# Fitting a nanobody to the helical face of a Tsi6 domain

A surface that mixes exposed hydrocarbon with charges of both signs poses a chemical problem: a binder must cover the nonpolar groups while leaving the charged ones with water or a partner. The target here, a Tsi6 domain-containing protein from Gammaproteobacteria, presents such a surface.

Target sequence: MKDIDLLTKLLGECETRLRRTPDFRPLMIVKEEVQYLVALMEGKTKDRSNLANIQIGLLAVREFEADDPEFAELIFQAADVVKKLR

Starting nanobody: QVKLQESGGGLVQPGGSLRLSCASSVPISIFLLMGWYRQAPGKQRELVAGILSNGQTYYADSVKGRFTISRDDAKNTVFLQMNSLTTEDTAVYYCNARKIRNYERYDYWGQGTQVTVSS

Structure prediction before any mutation:
């Protein structure tokens, strides 16, 4: 799976869950950070300064792994993309 | 094969301190996340602290301000400094390391080290 395809899938899973819980802050953060990563990978931004502050890996462990392990797995895969970009 | 070896557990009085170490047989830079979990008798294993490859850290609310996770990549070791210990901290402490490769997750666990806080 290409990294961009992974990130696009994760965005879709974020949006599906936000339709049910639209103001869940940790999920909004995951979506926002993944949107930044997509923009970076598509060349829509060259600003790499936010890579250091990406927190999706910690959010996956804290908020999602116990109750939503398949979603958390997608987030861990995305966190590995961040590691490679750094 | 990846092997994780915990050390530093033991018996300590309330208010005391211990430092746990988790030595890895491979460079820890290959892991996305390393962390400490604990399991008390009759309870589920719970995450205590985690550290990502970029140095970001997470702590369970019950240990925040008392425990510090750190990493030393040159020694292939992750540490947990535990201060102001209470009897509620009594548990077996397990080191975990998580690697992603080719979109697959690999989890590695140590055998655990006992921490007992007792008068």
């Amino acid at each position: 799976m290409k990294d961009i395809d992974l990130l696009t899938k994760l965005l879709g899973e974020c949006e599906t869950r936000l339709r049910r819980t639209p103001d869940f802050r940790p999920l909004m953060i995951v979506k926002e950070e993944v949107q930044y990563l997509v923009a970076l990978m598509e060349g829509k931004t060259k600003d790499r300064s936010n890579l250091a502050n990406i927190q999706i890996g910690l959010l996956a462990v804290r908020e999602f792994e116990a109750d939503d392990p398949e979603f958390a797995e997608l987030i861990f895969q995305a966190a590995d993309v961040v590691k490679k970009l750094r | 094969q990846v092997k994780l070896q915990e050390s530093g557990g033991g018996l300590v009085q309330p208010g005391g301190s211990l430092r746990l170490s988790c030595a890895s047989s491979v460079p820890i830079s290959i892991f996305l996340l390393m962390g400490w979990y604990r399991q008390a008798p009759g309870k589920q294993r719970e995450l205590v602290a985690g550290i990502l490859s970029n140095g970001q850290t997470y702590y369970a609310d019950s240990v925040k301000g008392r425990f510090t996770i750190s990493r030393d990549d040159a020694k292939n070791t992750v540490f947990l400094q535990m201060n102001s210990l209470t009897t509620e901290d009594t548990a077996v402490y397990y080191c975990n390391a998580r690697k992603i490769r080719n979109y697959e997750r690999y989890d590695y666990w140590g055998q655990g080290t006992q921490v007992t806080v007792s008068s």

No experiment underlies the structures or binding outcomes below; all are computed predictions. Residues are numbered sequentially along each chain, not by an antibody scheme. Every mutation is made in the binder, and each design is compared with the template, the best design so far.

## Proline in place of Arg101

Arg101, in CDR3, has no steady contact with the target. With proline in place, the binder is predicted to bind better, and this design becomes the template. Proline makes no steady contact either, so it may act by stiffening the loop. Elsewhere, binder Tyr58 replaces Leu47 against target Val61, and binder Arg98 leaves target Phe76.

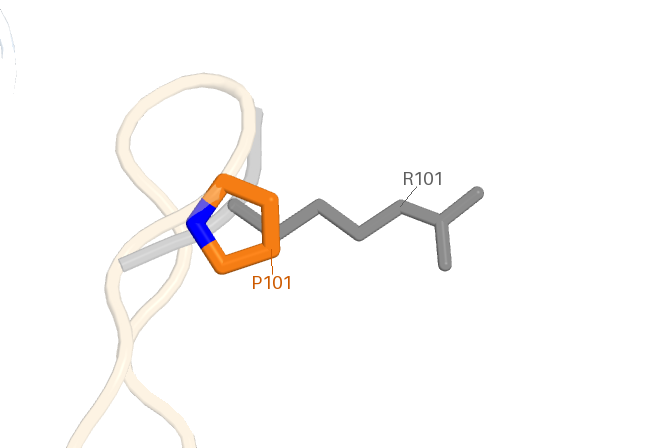
Proline in place of Arg101, with the old side chain gray and the new orange; target residues, blue in close-ups, are too distant to appear here. In every panel, a dashed line is a polar contact in that particular model; the text goes by what most predictions agree on, which may be fewer bonds.

## Isoleucine in place of Tyr103

Tyr103 hydrogen-bonds to the target's backbone from Met1 to Asp3, to the Asp3 side chain and, through its own backbone, to Gln77. It also lies against target Met1, Leu6 and Gln77. Predicted affinity worsens greatly with isoleucine. No reliable pose emerges, plausibly because isoleucine lacks both ring and hydroxyl.

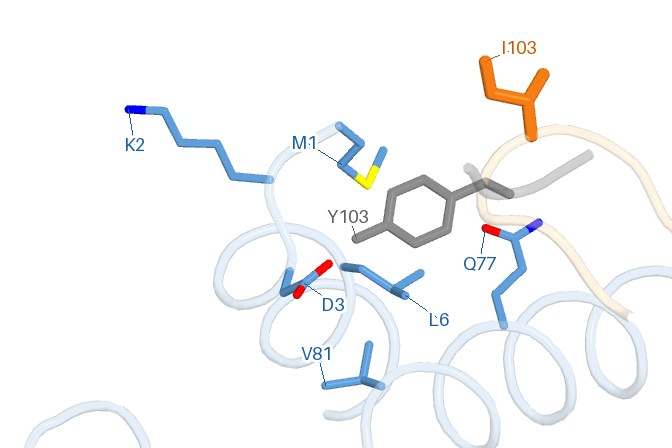
Isoleucine in place of Tyr103, near target Met1, Asp3 and Gln77.

## Tyrosine in place of Arg98

Arg98 forms a salt bridge with target Glu65. Modelled binding with tyrosine is severely impaired. The binder cannot be placed confidently, which suggests that a neutral ring is a poor substitute for the positive charge.

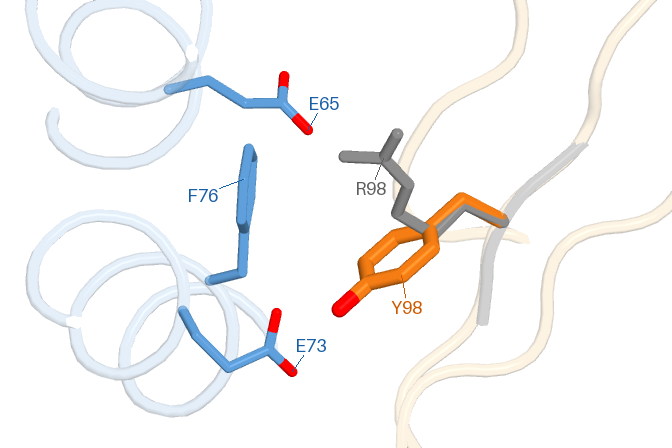
Tyrosine in place of Arg98, overlaid on the template's pose beside target Glu65, Glu73 and Phe76.

## Tyrosine in place of Gln56

Gln56, in CDR2, hydrogen-bonds to the backbone of target Ile54 and touches Gln55. With tyrosine here, the binder is expected to bind far worse. The pose becomes uncertain; the rigid ring probably cannot reproduce the amide's hydrogen bond.

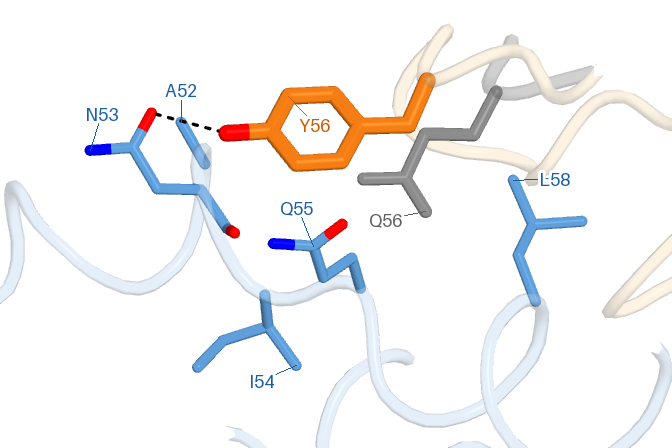
Tyrosine in place of Gln56, near target Ile54, Gln55 and Leu58.

## Asparagine in place of Leu32

Leu32, in CDR1, rests on target Phe76 and Ala79. Computed affinity falls steeply with asparagine. No dependable complex results, likely because this nonpolar patch cannot repay the cost of stripping water from an amide.

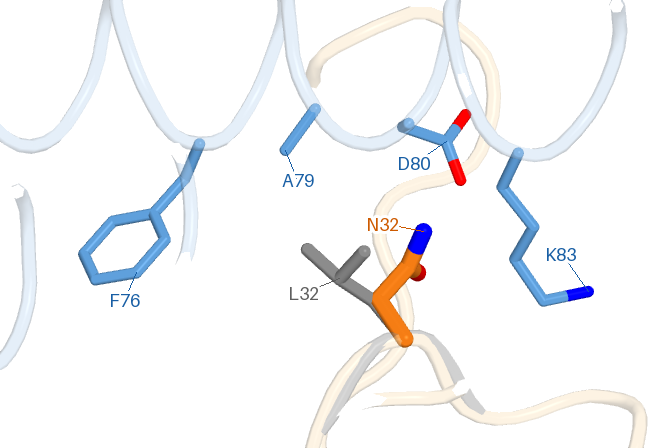
Asparagine in place of Leu32, overlaid on the template's pose beside target Phe76 and Ala79.

## Aspartate in place of Ser53

Ser53 sits against target Lys83. Predicted binding with aspartate is improved, and the mutation is carried forward. Aspartate keeps that contact and adds a salt bridge to target Arg86, while binder Asn54 gains a hydrogen bond to the backbone of target Ile54. Either addition may contribute.

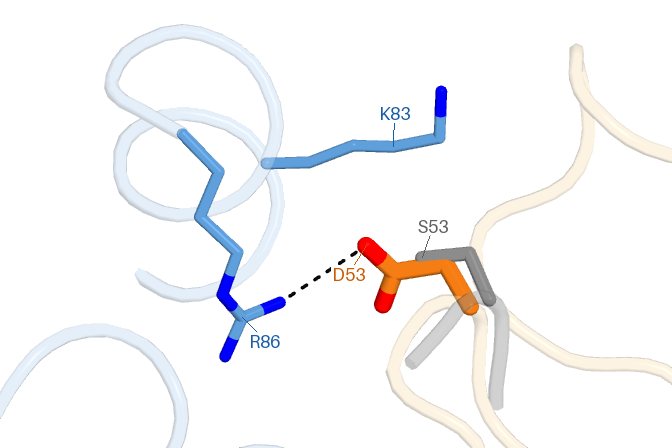
Aspartate in place of Ser53, near target Lys83 and Arg86.

## Valine in place of Leu52

Leu52 covers target Gly57 and Leu58. With valine, the binder is predicted to bind worse. Only the Leu58 contact survives, the shorter side chain apparently failing to reach the helix surface that glycine leaves exposed.

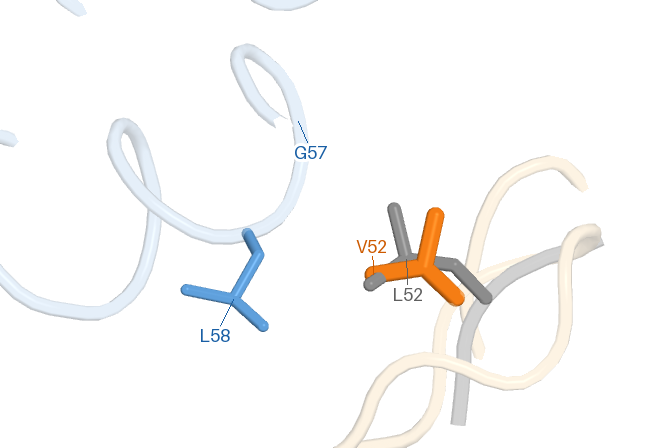
Valine in place of Leu52, near target Gly57 and Leu58.

## Tryptophan in place of Tyr103

Tyr103 still engages the target's N-terminus and Gln77. Modelled affinity worsens sharply with tryptophan. No convincing pose is found, so aromaticity alone seems insufficient: the indole is bulkier and has no hydroxyl.

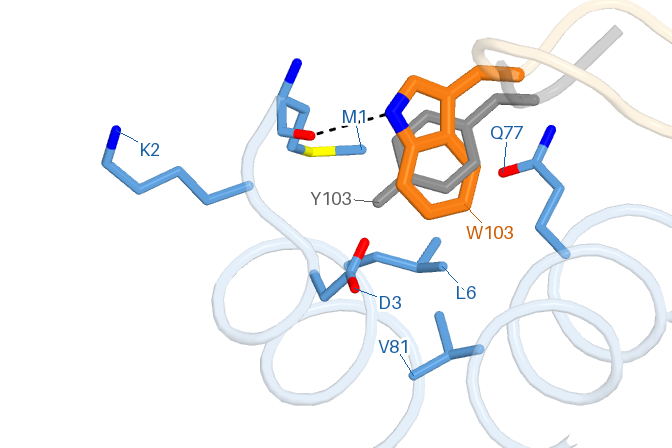
Tryptophan in place of Tyr103, near target Met1, Asp3 and Gln77.

## Phenylalanine in place of Leu52

The template retains Leu52 against target Gly57 and Leu58. Computed binding with phenylalanine is improved, and this design becomes the template. The ring keeps those contacts and reaches target Val61. Wider nonpolar coverage seems to outweigh the loss of binder Asn54's hydrogen bond to target Ile54.

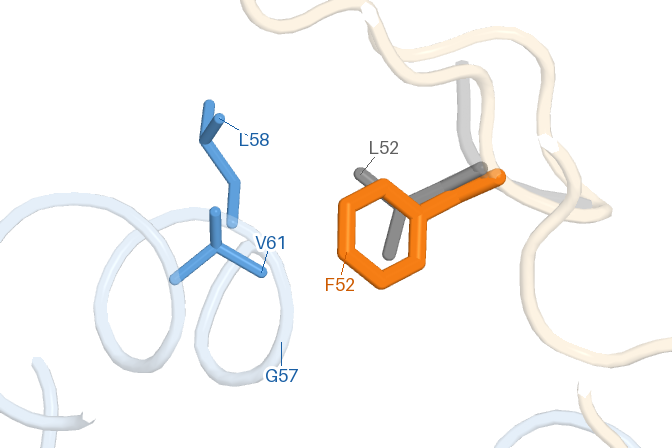
Phenylalanine in place of Leu52, near target Gly57, Leu58 and Val61.

## Tryptophan in place of Asn54

Asn54 now hydrogen-bonds to the backbone of target Ala52 and touches Arg86. With tryptophan, the binder is expected to bind worse. The indole lies against target Lys83 and Arg86, and binder Asp53 switches its salt bridge to Lys83. Binder Phe52 loses target Val61, and binder Gln56 trades its hydrogen bond for contact with target Leu58. The added bulk appears to unsettle CDR2.

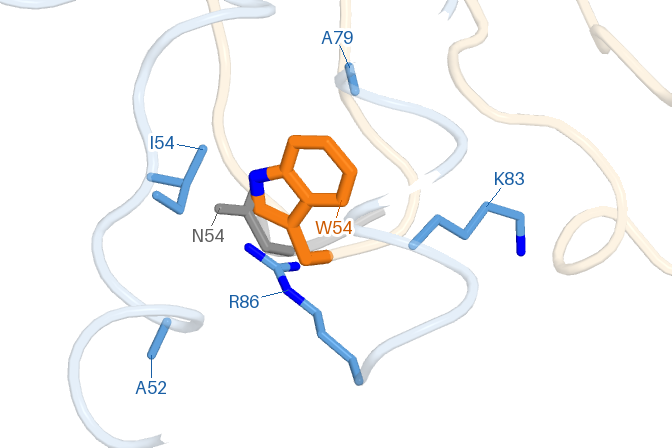
Tryptophan in place of Asn54, near target Ala52, Lys83 and Arg86.

## Methionine in place of Leu33

Leu33 only grazes target Val61. Predicted affinity improves with methionine, which joins the template. The new side chain settles against Val61, presumably because it is longer and more flexible.

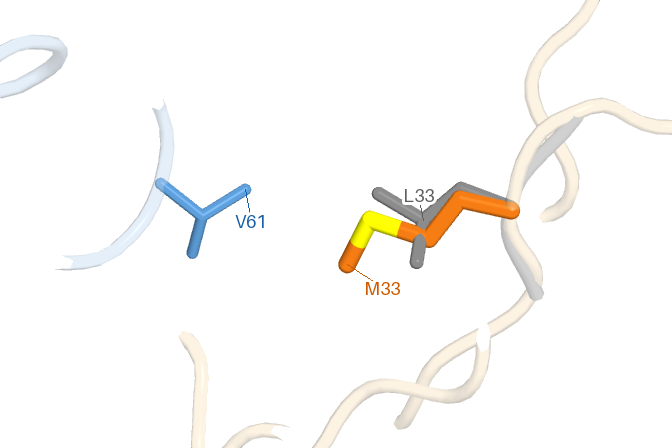
Methionine in place of Leu33, near target Val61.

## Threonine in place of Ile30

Ile30 makes marginal contact with target Lys83. Modelled binding with threonine is essentially preserved, and the template keeps isoleucine. Threonine is equally peripheral, which may explain the tolerance.

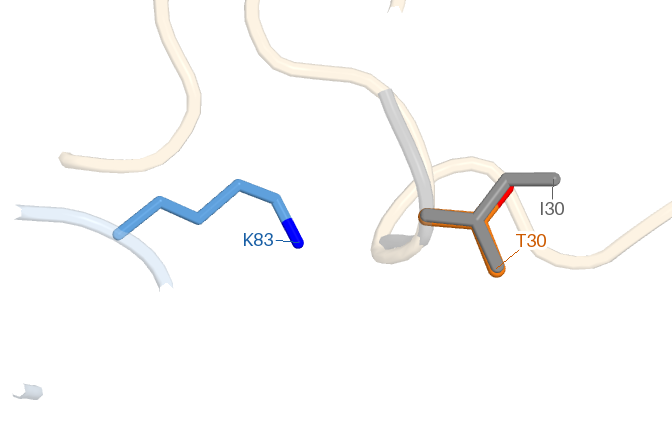
Threonine in place of Ile30, near target Lys83.

## Lysine in place of Ile100

Ile100 nestles against target Phe76, Gln77 and Asp80. With lysine, the binder is predicted to bind far worse. Its placement becomes unreliable; despite the nearby acid, this spot probably suits compact hydrocarbon better than a long, charged chain.

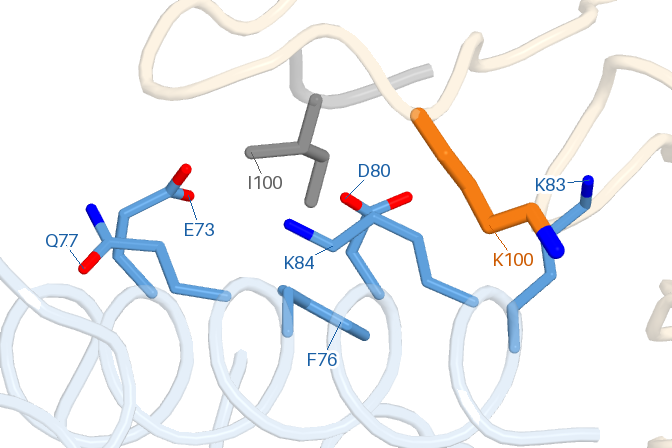
Lysine in place of Ile100, overlaid on the template's pose beside target Phe76, Gln77 and Asp80.

## Lysine in place of Met33

Met33 leans on target Val61. Computed affinity drops greatly with lysine. No trustworthy pose remains, and since both side chains are long and flexible, burial of the charge is the likely cause.

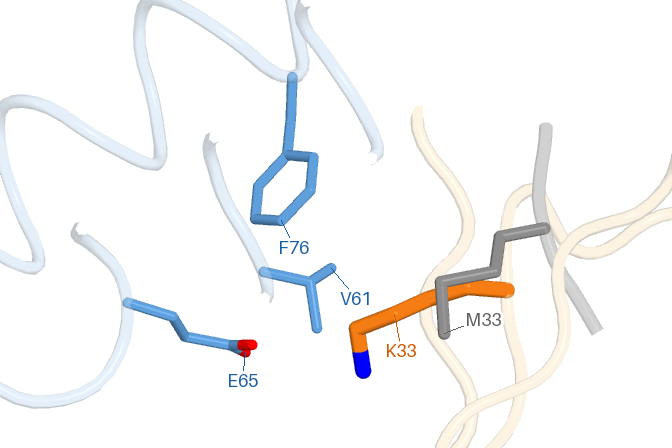
Lysine in place of Met33, near target Val61, Glu65 and Phe76.

## Tyrosine in place of Phe52

Phe52 spans target Gly57, Leu58 and Val61. Predicted binding with tyrosine is severely impaired. The complex is left ill-defined. The only addition is a hydroxyl, which may clash or be buried without a partner.

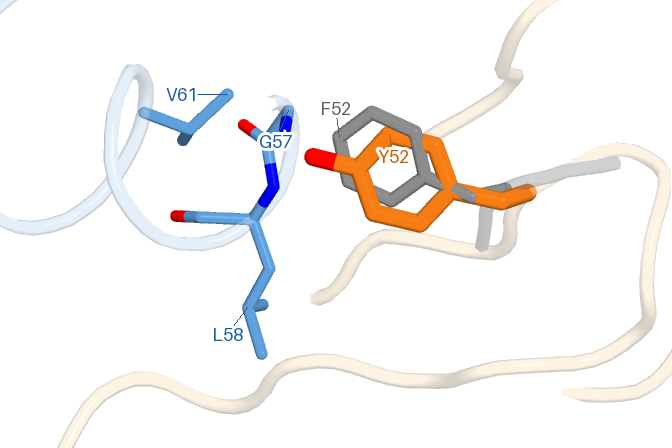
Tyrosine in place of Phe52, near target Gly57, Leu58 and Val61.

## Phenylalanine in place of Leu32

In this template, Leu32 contacts target Ala79. With phenylalanine, the binder is expected to bind much worse. The ring meets target Phe76 instead, and binder Ile100 loses target Asp80. Binder Asp53 exchanges its packing against target Lys83 for a salt bridge. The ring may be too large, displacing its neighbours.

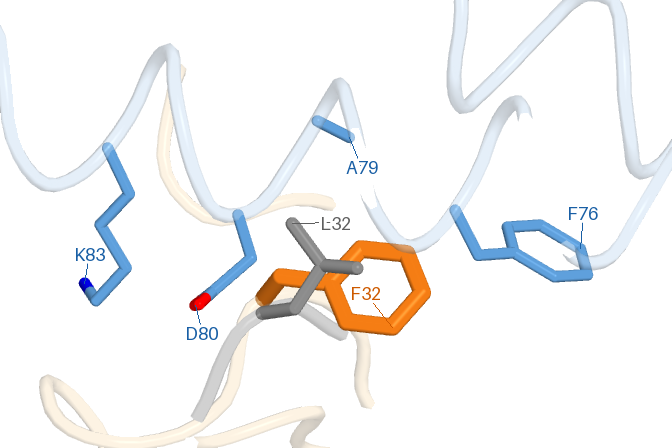
Phenylalanine in place of Leu32, near target Phe76, Ala79 and Asp80.

## Lysine in place of Phe31

Phe31 merely brushes target Lys83. Modelled affinity worsens greatly with lysine. No pose can be assigned with confidence, and so faint a contact does not explain the loss. Charge repulsion or an altered CDR1 shape might.

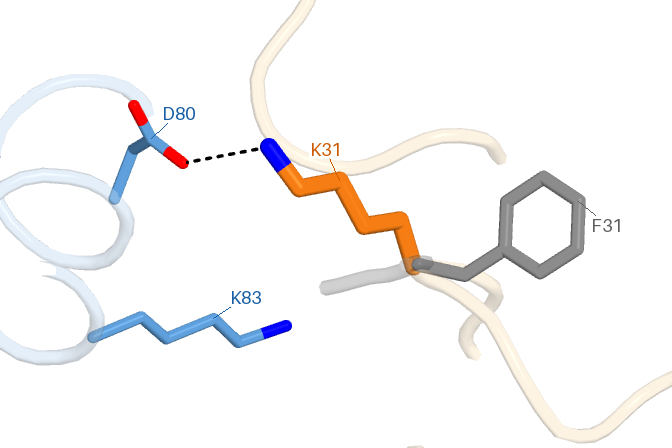
Lysine in place of Phe31, near target Asp80 and Lys83.

## Serine in place of Asp53

Asp53 touches target Lys83 and pairs with Arg86. Computed binding under this reversion is roughly preserved, and aspartate stays in the template. Serine keeps the Lys83 contact without the salt bridge, suggesting that the bridge matters less once binder Phe52 and Met33 are present.

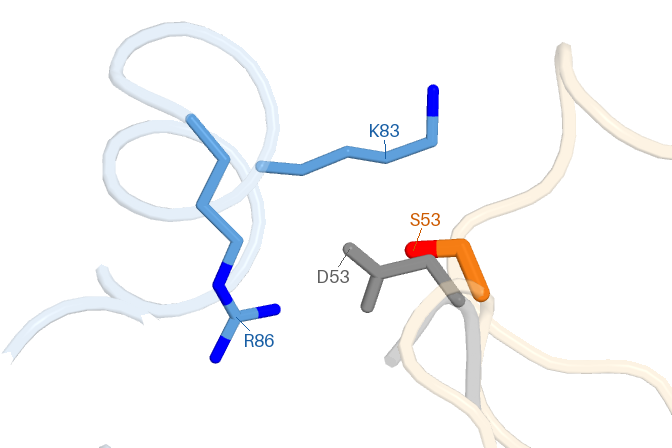
Serine in place of Asp53, near target Lys83 and Arg86.

## Glycine in place of Tyr103

Tyr103 retains its network with target Met1 to Asp3, Leu6 and Gln77. With glycine, the binder is predicted to bind worse. Only a faint contact with Gln77 remains. The penalty is milder than those of isoleucine and tryptophan in earlier templates, perhaps because a gap is less disruptive than an ill-fitting side chain.

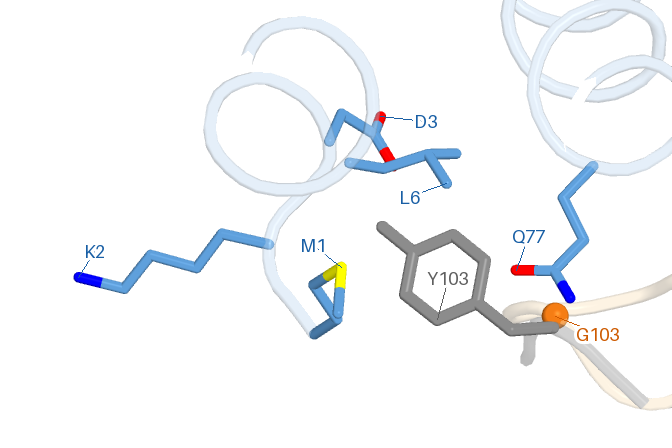
Glycine in place of Tyr103, near target Met1, Asp3 and Gln77.

## What the target asks of a binder

The best design carries methionine in place of Leu33, phenylalanine in place of Leu52, aspartate in place of Ser53 and proline in place of Arg101. It is predicted to bind far better than the starting nanobody, with a confidently modelled interface.

Final sequence: QVKLQESGGGLVQPGGSLRLSCASSVPISIFLMMGWYRQAPGKQRELVAGIFDNGQTYYADSVKGRFTISRDDAKNTVFLQMNSLTTEDTAVYYCNARKIPNYERYDYWGQGTQVTVSS

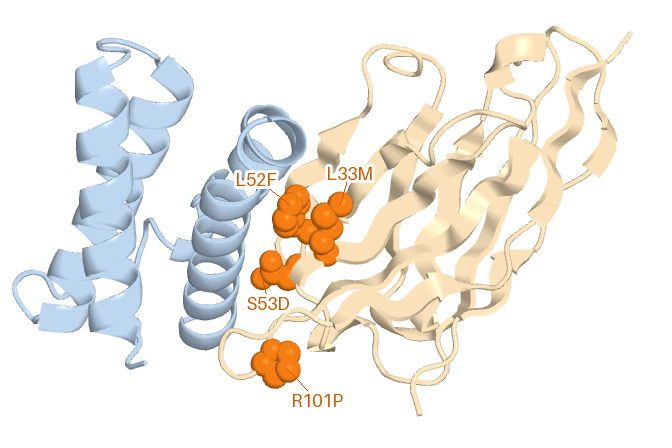
The final complex, with the target pale blue, the binder pale orange and the mutated side chains as orange spheres.

The predictions favor closely fitted nonpolar side chains on the target's helices. Binder Phe52 and Met33, alongside Tyr58, cover the patch formed by target Gly57, Leu58 and Val61, while binder Leu32 and Ile100 cover the stretch from target Phe76 to Asp80.

Around these, they favor specific polar partners: binder Tyr103 for the target's N-terminus, Arg98 for target Glu65, and the amides of Asn54 and Gln56 in CDR2. Binder Arg105 pairs with target Glu65 and Glu73, though like Tyr58 it is untested. Within the binder, Pro101 and Phe31 are preferred despite little or no contact, Asp53 appears dispensable in the final setting, and position 30 tolerates threonine.

The predictions disfavor lysine at binder positions 31, 33 and 100, an amide at 32, and a shorter chain or an added hydroxyl at 52. They also disfavor the aromatic rings tried at 32, 54, 56 and 98, and every replacement tried for Tyr103. Extra reach appears to help where it brings a nonpolar group onto nonpolar surface without crowding the neighbouring contacts.